# Designing a minibinder against Alba

The target is the archaeal DNA/RNA-binding protein Alba.

Target sequence: MANKSSTESEGTKAEAQKAKAPGEENVIYVGSKPPMSYVMACLVQLNGGAPSVTLKARGRAISGAVDVAEMLRNRFMKDALKVKSINISTEQLEAEGGRMKNVSAIEIVLEKK

Starting binder sequence: SFPEDDALGLSPAEQRRQRRLARALVDYMRDEGMSFEEIAEQIDKMEEQARGKSPQLTLVALSMRRTLERNREAAQ

Backbone model:
């Protein structure tokens, strides 16, 4: 049996902690899905009562996150959302061979007016 | 107005807001060239995400289906 629960729990607990962390429930991680998928996820949060949503993206997904934010602001929640903040950063991700790689990241917070 | 919409417990103002959002979503997908089948699939996905969570999103999904059906009939 996996007597080393620390290994399994690290992977699983990271997912569980992220899913259960306060404030993380309004975070949408933008990846390679069609933009409407992320727009709909944001609308689920905003129409569900959340005062804001946070879009996070890395590397080539960054332009998609900007697209999603602008679709919400200019079309689906027109005149109802403002950009509260935009933050850029560098994050480290594990690459091939276990090397750590620096990747650009963005965080966009959209808040109901 | 539709009786099932009133059963969701939303105010008339909220109902209008959610119907307006529904029209905007369908219009956008039509403008992007999506087929009626593709749009119906997106509505199904949103309805599954909304199930049991929000009367607002339930109304959006219902309204999107009605908008899509009206658009389909107008294209006939």
């Amino acid at each position: 049996m996996a007597n080393k629960s620390s290994t399994e729990s690290e992977g699983t607990k990271a997912e569980a902690q992220k899913a259960k962390a306060p404030g993380e429930e309004n975070v949408i991680y933008v990846g390679s899905k069609p933009p409407m998928s992320y727009v709909m996820a944001c609308l689920v949060q905003l129409n569900g009562g959340a005062p804001s949503v946070t879009l996070k993206a890395r590397g080539r997904a960054i332009s998609g996150a900007v697209d999603v934010a602008e679709m919400l602001r200019n079309r689906f929640m027109k005149d109802a959302l403002k950009v509260k903040s935009i933050n850029i950063s560098t994050e480290q991700l594990e690459a091939e061979g276990g090397r750590m790689k620096n990747v650009s990241a963005i965080e966009i917070v959209l808040e109901k007016k | 107005s539709f009786p099932e919409d009133d059963a969701l417990g939303l105010s008339p103002a909220e109902q209008r807001r959610q119907r307006r959002l529904a029209r905007a979503l369908v219009d956008y997908m039509r403008d992007e060239g999506m087929s009626f089948e593709e749009i119906a699939e997106q509505i199904d996905k949103m309805e599954e995400q909304a199930r049991g969570k929000s009367p607002q999103l339930t109304l959006v999904a219902l309204s999107m289906r009605r908008t899509l059906e009206r658009n389909r009939e107008a294209a006939q």

Every complex described here is a computed model, and every binding outcome is a prediction rather than a measurement.

## Candidate 1

Q: Are histidine in place of binder Gln18 and tryptophan in place of Leu57, together, positive, negative or null for affinity?

A: Strongly negative, the prediction says. Gln18 hydrogen-bonds to target Asn47, and Leu57 rests against target Val44 and Asn47. The variant has no reliable bound arrangement, and neither replacement can be blamed alone.

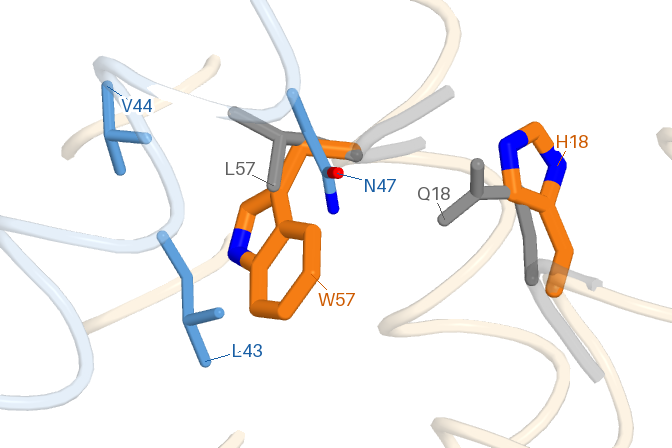
Histidine 18 and tryptophan 57 are overlaid on the earlier pose near target Leu43, Val44 and Asn47, with old side chains gray, new ones orange and target residues blue. In every panel, a dashed line is a polar contact in that particular model; the description keeps to bonds found in a majority of the models.

## Candidate 2

Q: What would you expect leucine in place of binder Tyr28 to do to binding?

A: It is predicted to weaken it greatly. Tyr28 nestles among target Met36, Met71, Arg75 and Phe76. The variant cannot be placed confidently, perhaps because leucine lacks the ring's breadth and reach.

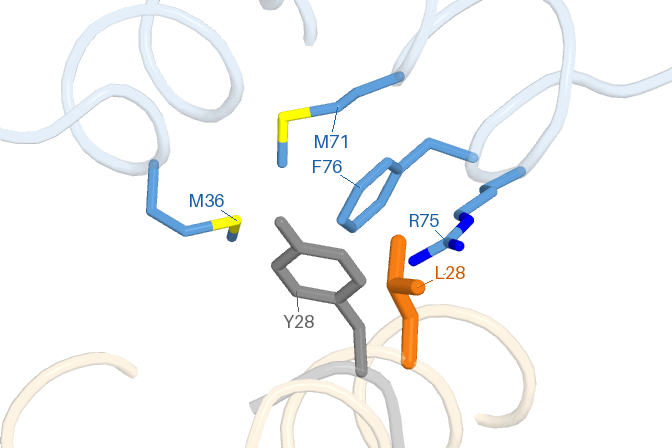
Leucine replaces Tyr28 beside target Met36, Met71, Arg75 and Phe76.

## Candidate 3

Q: How would isoleucine in place of binder Tyr28 change the interaction?

A: It would weaken it sharply in the model, leaving the binder's placement uncertain. Isoleucine is oily but short and branched, so hydrophobicity alone seems insufficient at tyrosine's site.

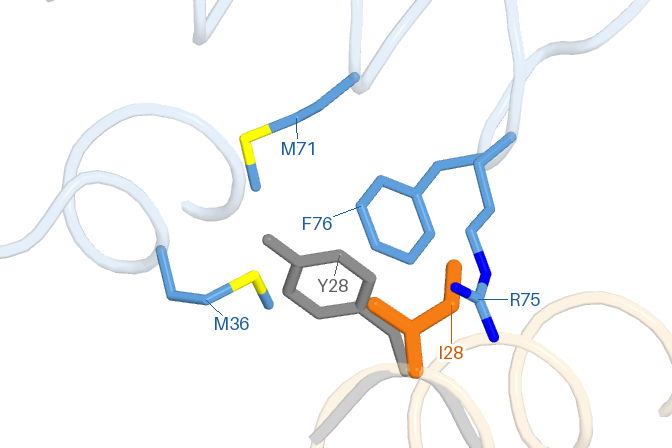
Isoleucine 28 is overlaid on the earlier pose near target Met36, Met71, Arg75 and Phe76.

## Candidate 4

Q: How does glutamate in place of binder Arg17 compare with the best design so far?

A: It far outperforms it in predicted affinity and is carried forward. Neither side chain touches the target steadily, so contacts do not explain the gain. Reversing this charge might ease repulsion within the binder's arginine-rich second helix.

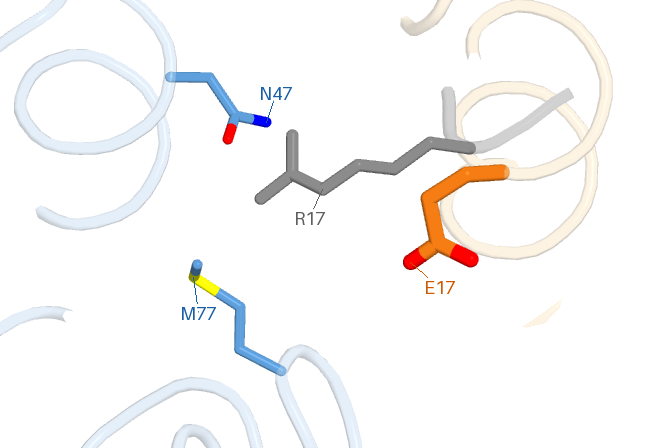
Glutamate replaces Arg17, shown with target Asn47 and Met77.

## Candidate 5

Q: Does tyrosine in place of binder Gln42 improve complementarity?

A: Yes, predicted binding improves, and tyrosine is kept. Glutamine, on the third helix, only grazes target Met40. Tyrosine lies against both target Met36 and Met40, plausibly giving these flexible, nonpolar side chains a broader surface to settle on.

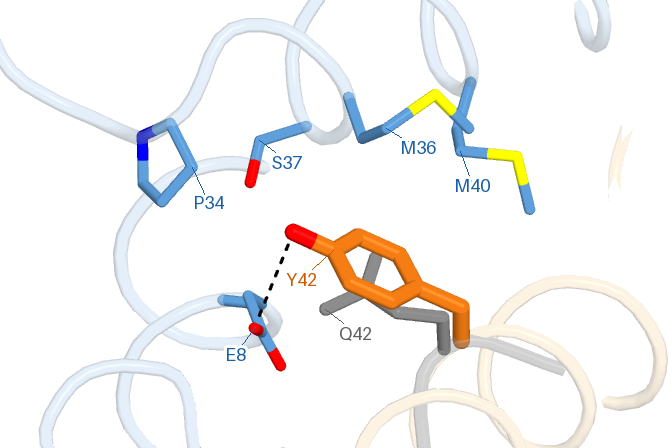
Tyrosine replaces Gln42 near target Met36, Ser37 and Met40, with the old binder overlaid on the new pose.

## Candidate 6

Q: Are lysine in place of binder Leu25 and leucine in place of Tyr28 positive, negative or null together?

A: Strongly negative for predicted affinity, with no dependable complex. Leu25 normally meets target Leu43 and Phe76, nonpolar neighbors unlikely to welcome a charge. However, leucine at 28 is already damaging alone, so lysine's share is unknown.

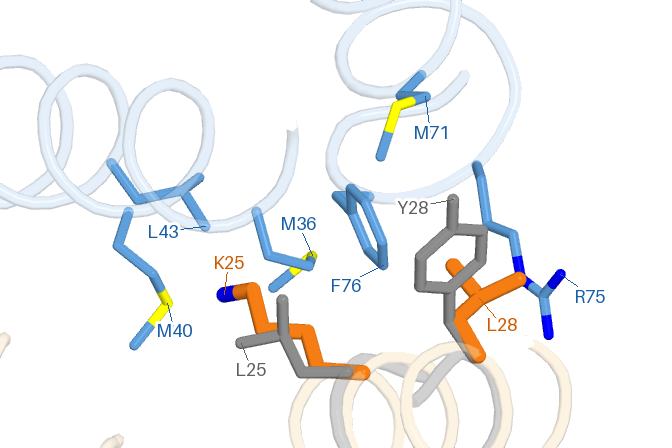
Lysine 25 and leucine 28 are overlaid on the earlier pose near target Met36, Leu43 and Phe76.

## Candidate 7

Q: What would you expect from phenylalanine in place of binder Leu21 with glutamate in place of Tyr42?

A: Much weaker predicted binding. Position 21 keeps target Phe76 but loses Leu43, while position 42 trades target Met36 for Ser37 and brings a charge against Met40. The binder shifts, reaching target Pro34 but losing hydrogen bonds to target Asn47 and the Phe76 backbone. Either replacement could be responsible.

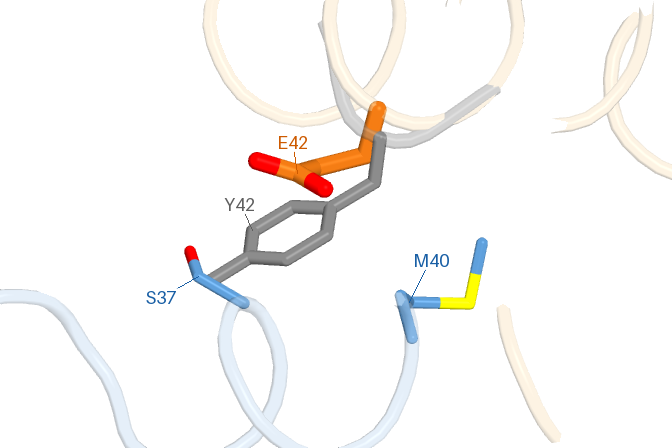
Glutamate replaces Tyr42 near target Ser37 and Met40, with the old binder overlaid on the new pose.

## Candidate 8

Q: How would threonine in place of binder Leu25 change the interaction?

A: It would weaken predicted binding severely, and no trustworthy arrangement emerges. Smaller and more polar, threonine probably cannot cover target Leu43 and Phe76 as leucine does.

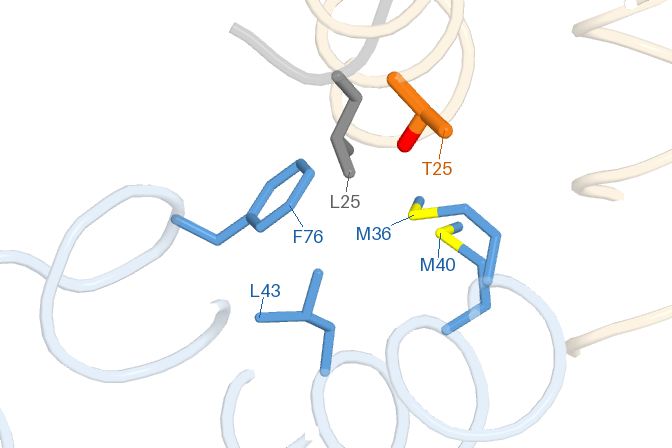
Threonine replaces Leu25 near target Met36, Met40, Leu43 and Phe76.

## Candidate 9

Q: How does methionine in place of binder Tyr42 compare with the best design so far?

A: It matches it closely in predicted affinity, so tyrosine stays. Methionine retains target Met36 and Met40 and adds Ser37, suggesting that this site needs nonpolar bulk but not necessarily a ring.

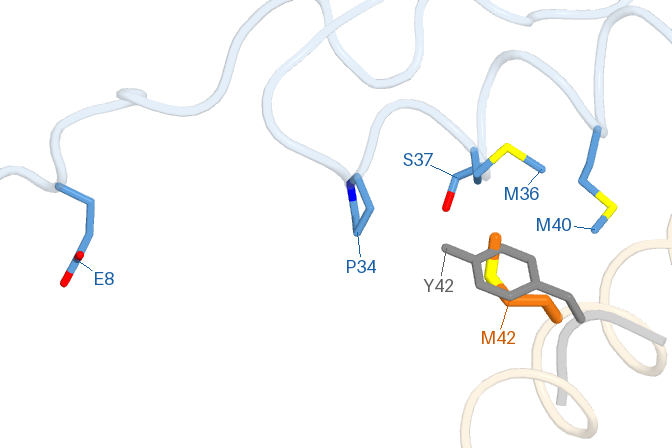
Methionine replaces Tyr42 beside target Met36, Ser37 and Met40.

## Candidate 10

Q: Do aspartate in place of binder Glu41 and methionine in place of Lys45 improve the fit?

A: No, modeled binding is about the same, and neither is kept. Position 41 makes no lasting target contact either way. Position 45 newly reaches target Met40, showing that an extra contact need not bring a gain.

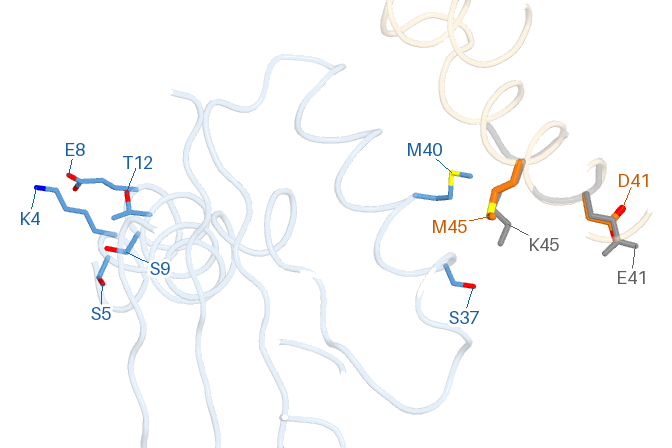
Aspartate 41 and methionine 45 appear with target Glu8, Ser37 and Met40.

## Candidate 11

Q: Is tryptophan in place of both binder Gln49 and Leu57 positive, negative or null?

A: Strongly negative for computed affinity. Position 49 still touches target Val44, and position 57 adds target Met40 and Leu43. Yet binder Tyr42 loses both target methionines, suggesting that the added bulk disrupts existing packing.

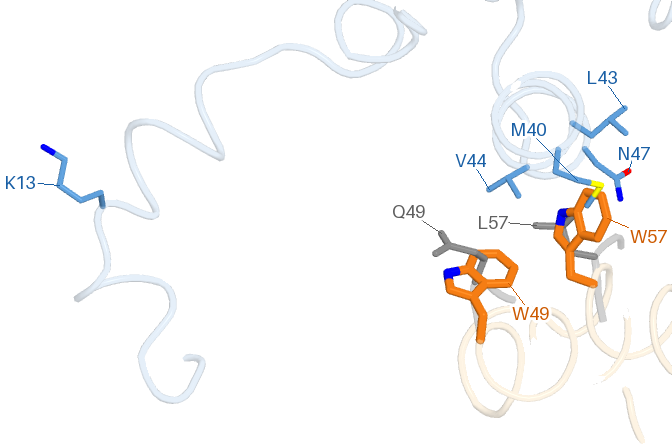
Tryptophans replace Gln49 and Leu57 near target Met40, Leu43, Val44 and Asn47.

## Candidate 12

Q: What would you expect from tyrosine in place of binder Asp27 with tryptophan in place of Leu57?

A: A large predicted weakening. Position 27 loses its glancing contact with target Arg75. Trp57 gains target Met40 and Leu43 but leaves Asn47, while binder Tyr42 and Gln49 lose target Met40 and Val44, respectively. Trp57 is a recurring suspect, though it is not isolated.

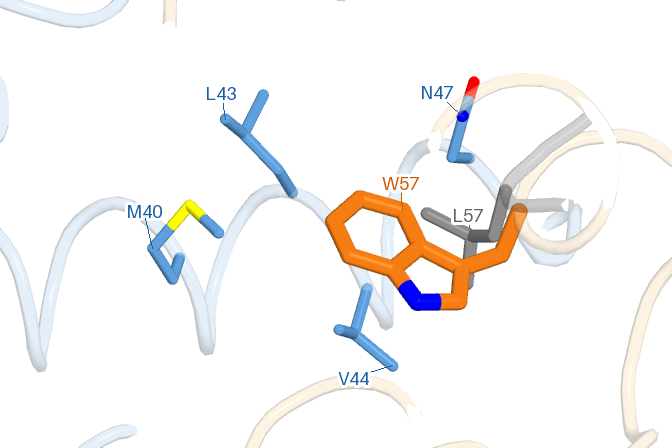
Tryptophan replaces Leu57 near target Met40, Leu43, Val44 and Asn47.

## Candidate 13

Q: How would tryptophan in place of binder Tyr28 change the interaction?

A: It is predicted to weaken it greatly. Tryptophan touches the same four target residues, while contacts change elsewhere, including binder Gln49 leaving target Val44. These changes do not clearly explain the loss. With smaller side chains also faring poorly, tyrosine's shape or hydroxyl may matter.

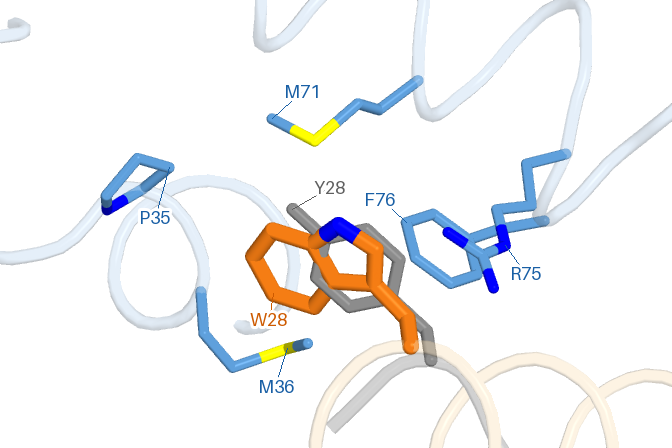
Tryptophan replaces Tyr28 beside target Met36, Met71, Arg75 and Phe76.

## Candidate 14

Q: How does glutamate in place of binder Asp31, plus phenylalanine in place of Met46, compare with the best design so far?

A: It outperforms it in predicted affinity, and both are carried forward. Glu31 preserves the salt bridge to target Arg75. Phe46 keeps target Met40 and adds Val44, while binder Met29 and Lys53 also gain those respective contacts. Fuller nonpolar coverage may help, but neither replacement earns sole credit.

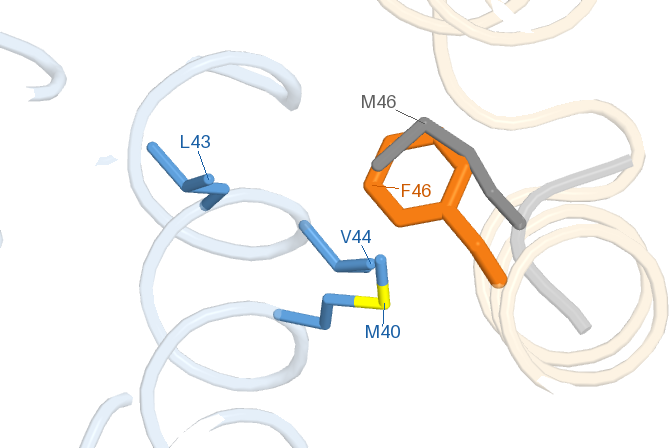
Phenylalanine replaces Met46 near target Met40, Leu43 and Val44.

## Candidate 15

Q: Do methionine in place of binder Phe46 and alanine in place of Ser54 improve complementarity?

A: No, predicted binding worsens. Position 46 loses target Val44. In the binder's loop, alanine touches target Asn47 but lacks the hydroxyl that serine uses to hydrogen-bond to its backbone. Either loss could matter.

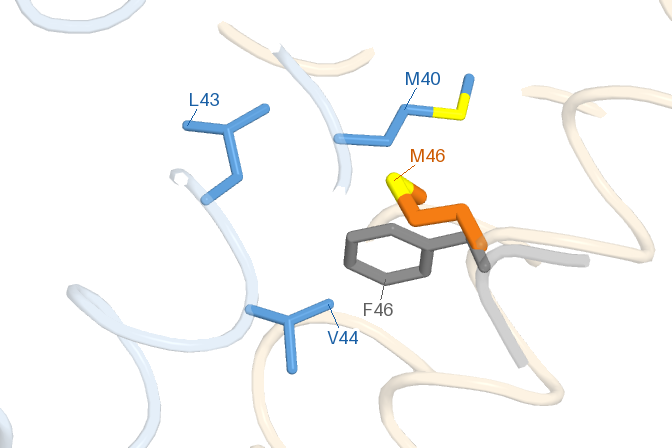
Methionine replaces Phe46 near target Met40, Leu43 and Val44.

## Candidate 16

Q: Is phenylalanine in place of binder Gln49 positive, negative or null?

A: Negative for predicted affinity. Both side chains meet target Val44 from the third helix, and the binder even gains contacts elsewhere with target Met36 and Ser37, leaving the decline unexplained.

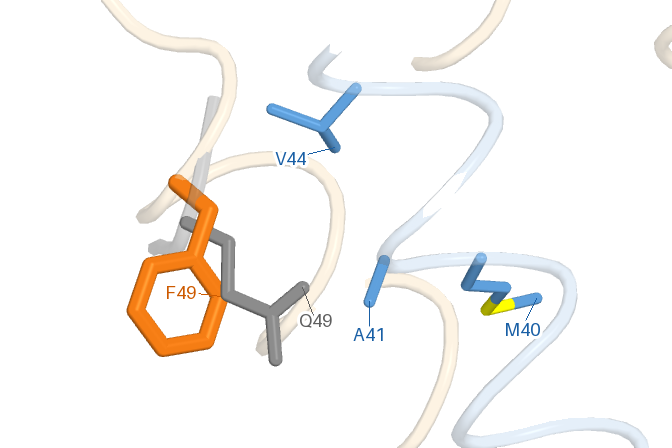
Phenylalanine replaces Gln49 near target Met40, Ala41 and Val44.

## Candidate 17

Q: What would you expect aspartate in place of binder Ala24 to do to binding?

A: Essentially nothing, according to the prediction, so alanine stays. Both touch target Phe76, and this spot may be exposed enough to tolerate a charge.

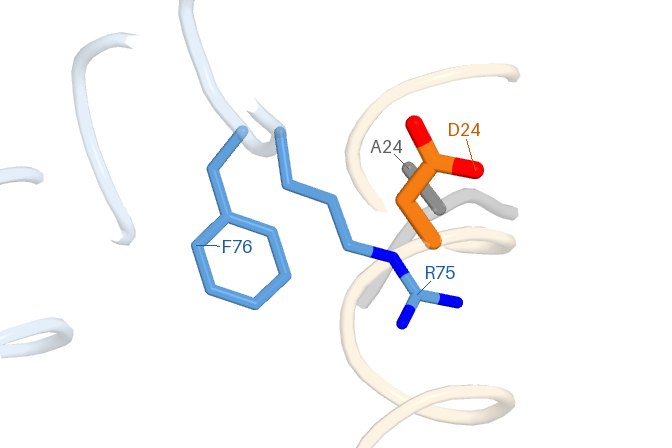
Aspartate replaces Ala24 beside target Arg75 and Phe76.

## Candidate 18

Q: How would phenylalanine in place of binder Leu57 change the interaction?

A: It would weaken modeled binding sharply. This fourth-helix position retains target Val44, Asn47 and Gly48 and adds Leu43. Contacts alone do not explain the drop, though a rigid ring may fit less comfortably than leucine.

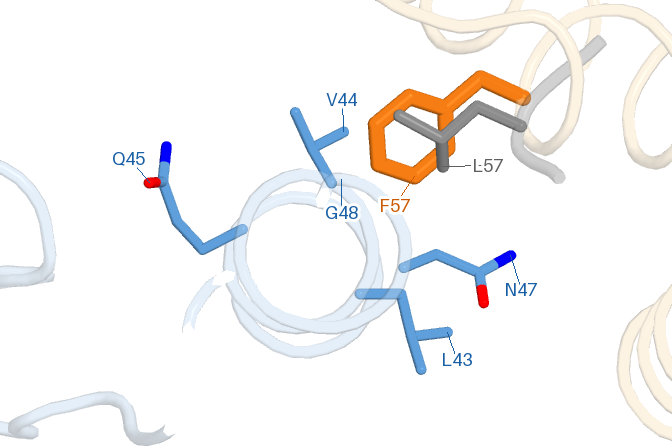
Phenylalanine replaces Leu57 near target Leu43, Val44, Asn47 and Gly48.

## What this target wants

Candidate 14 is the best overall, with a confidently modeled interface and far better predicted binding than the start. It carries the replacements Glu17, Glu31, Tyr42 and Phe46.

Final binder sequence: SFPEDDALGLSPAEQREQRRLARALVDYMREEGMSFEEIAEYIDKFEEQARGKSPQLTLVALSMRRTLERNREAAQ

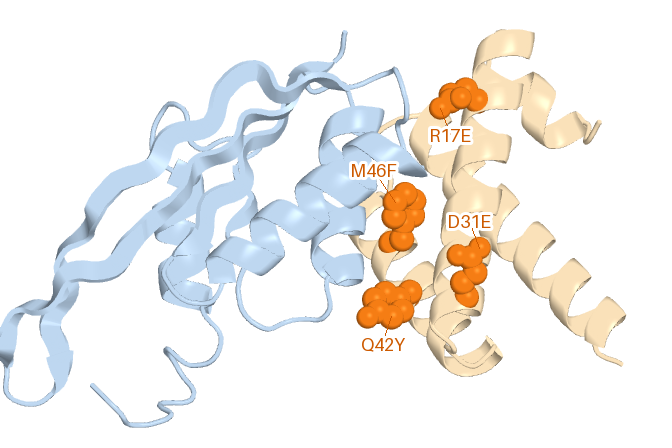
The final complex shows the target in pale blue, the binder in pale orange and the changed side chains as orange spheres.

The predictions favor closely fitted nonpolar packing on the target's helices. On the binder's second helix, that means tyrosine at 28 against target Met36, Met71, Arg75 and Phe76, with leucines at 21 and 25 covering target Leu43 and Phe76. Around target Met40 and Val44, they favor binder tyrosine or methionine at 42, leucine at 57, and phenylalanine at 46 as introduced alongside Glu31.

The favored design also keeps polar partners: an acid at binder position 31 for target Arg75, and binder Gln18 and Ser54 for target Asn47. Glutamate is strongly preferred to arginine at binder position 17, despite making no steady contact.

In the binder, the predictions argue against leucine, isoleucine or tryptophan at 28, a small polar residue at 25, and aromatic bulk at 49 or 57, even where it adds contacts.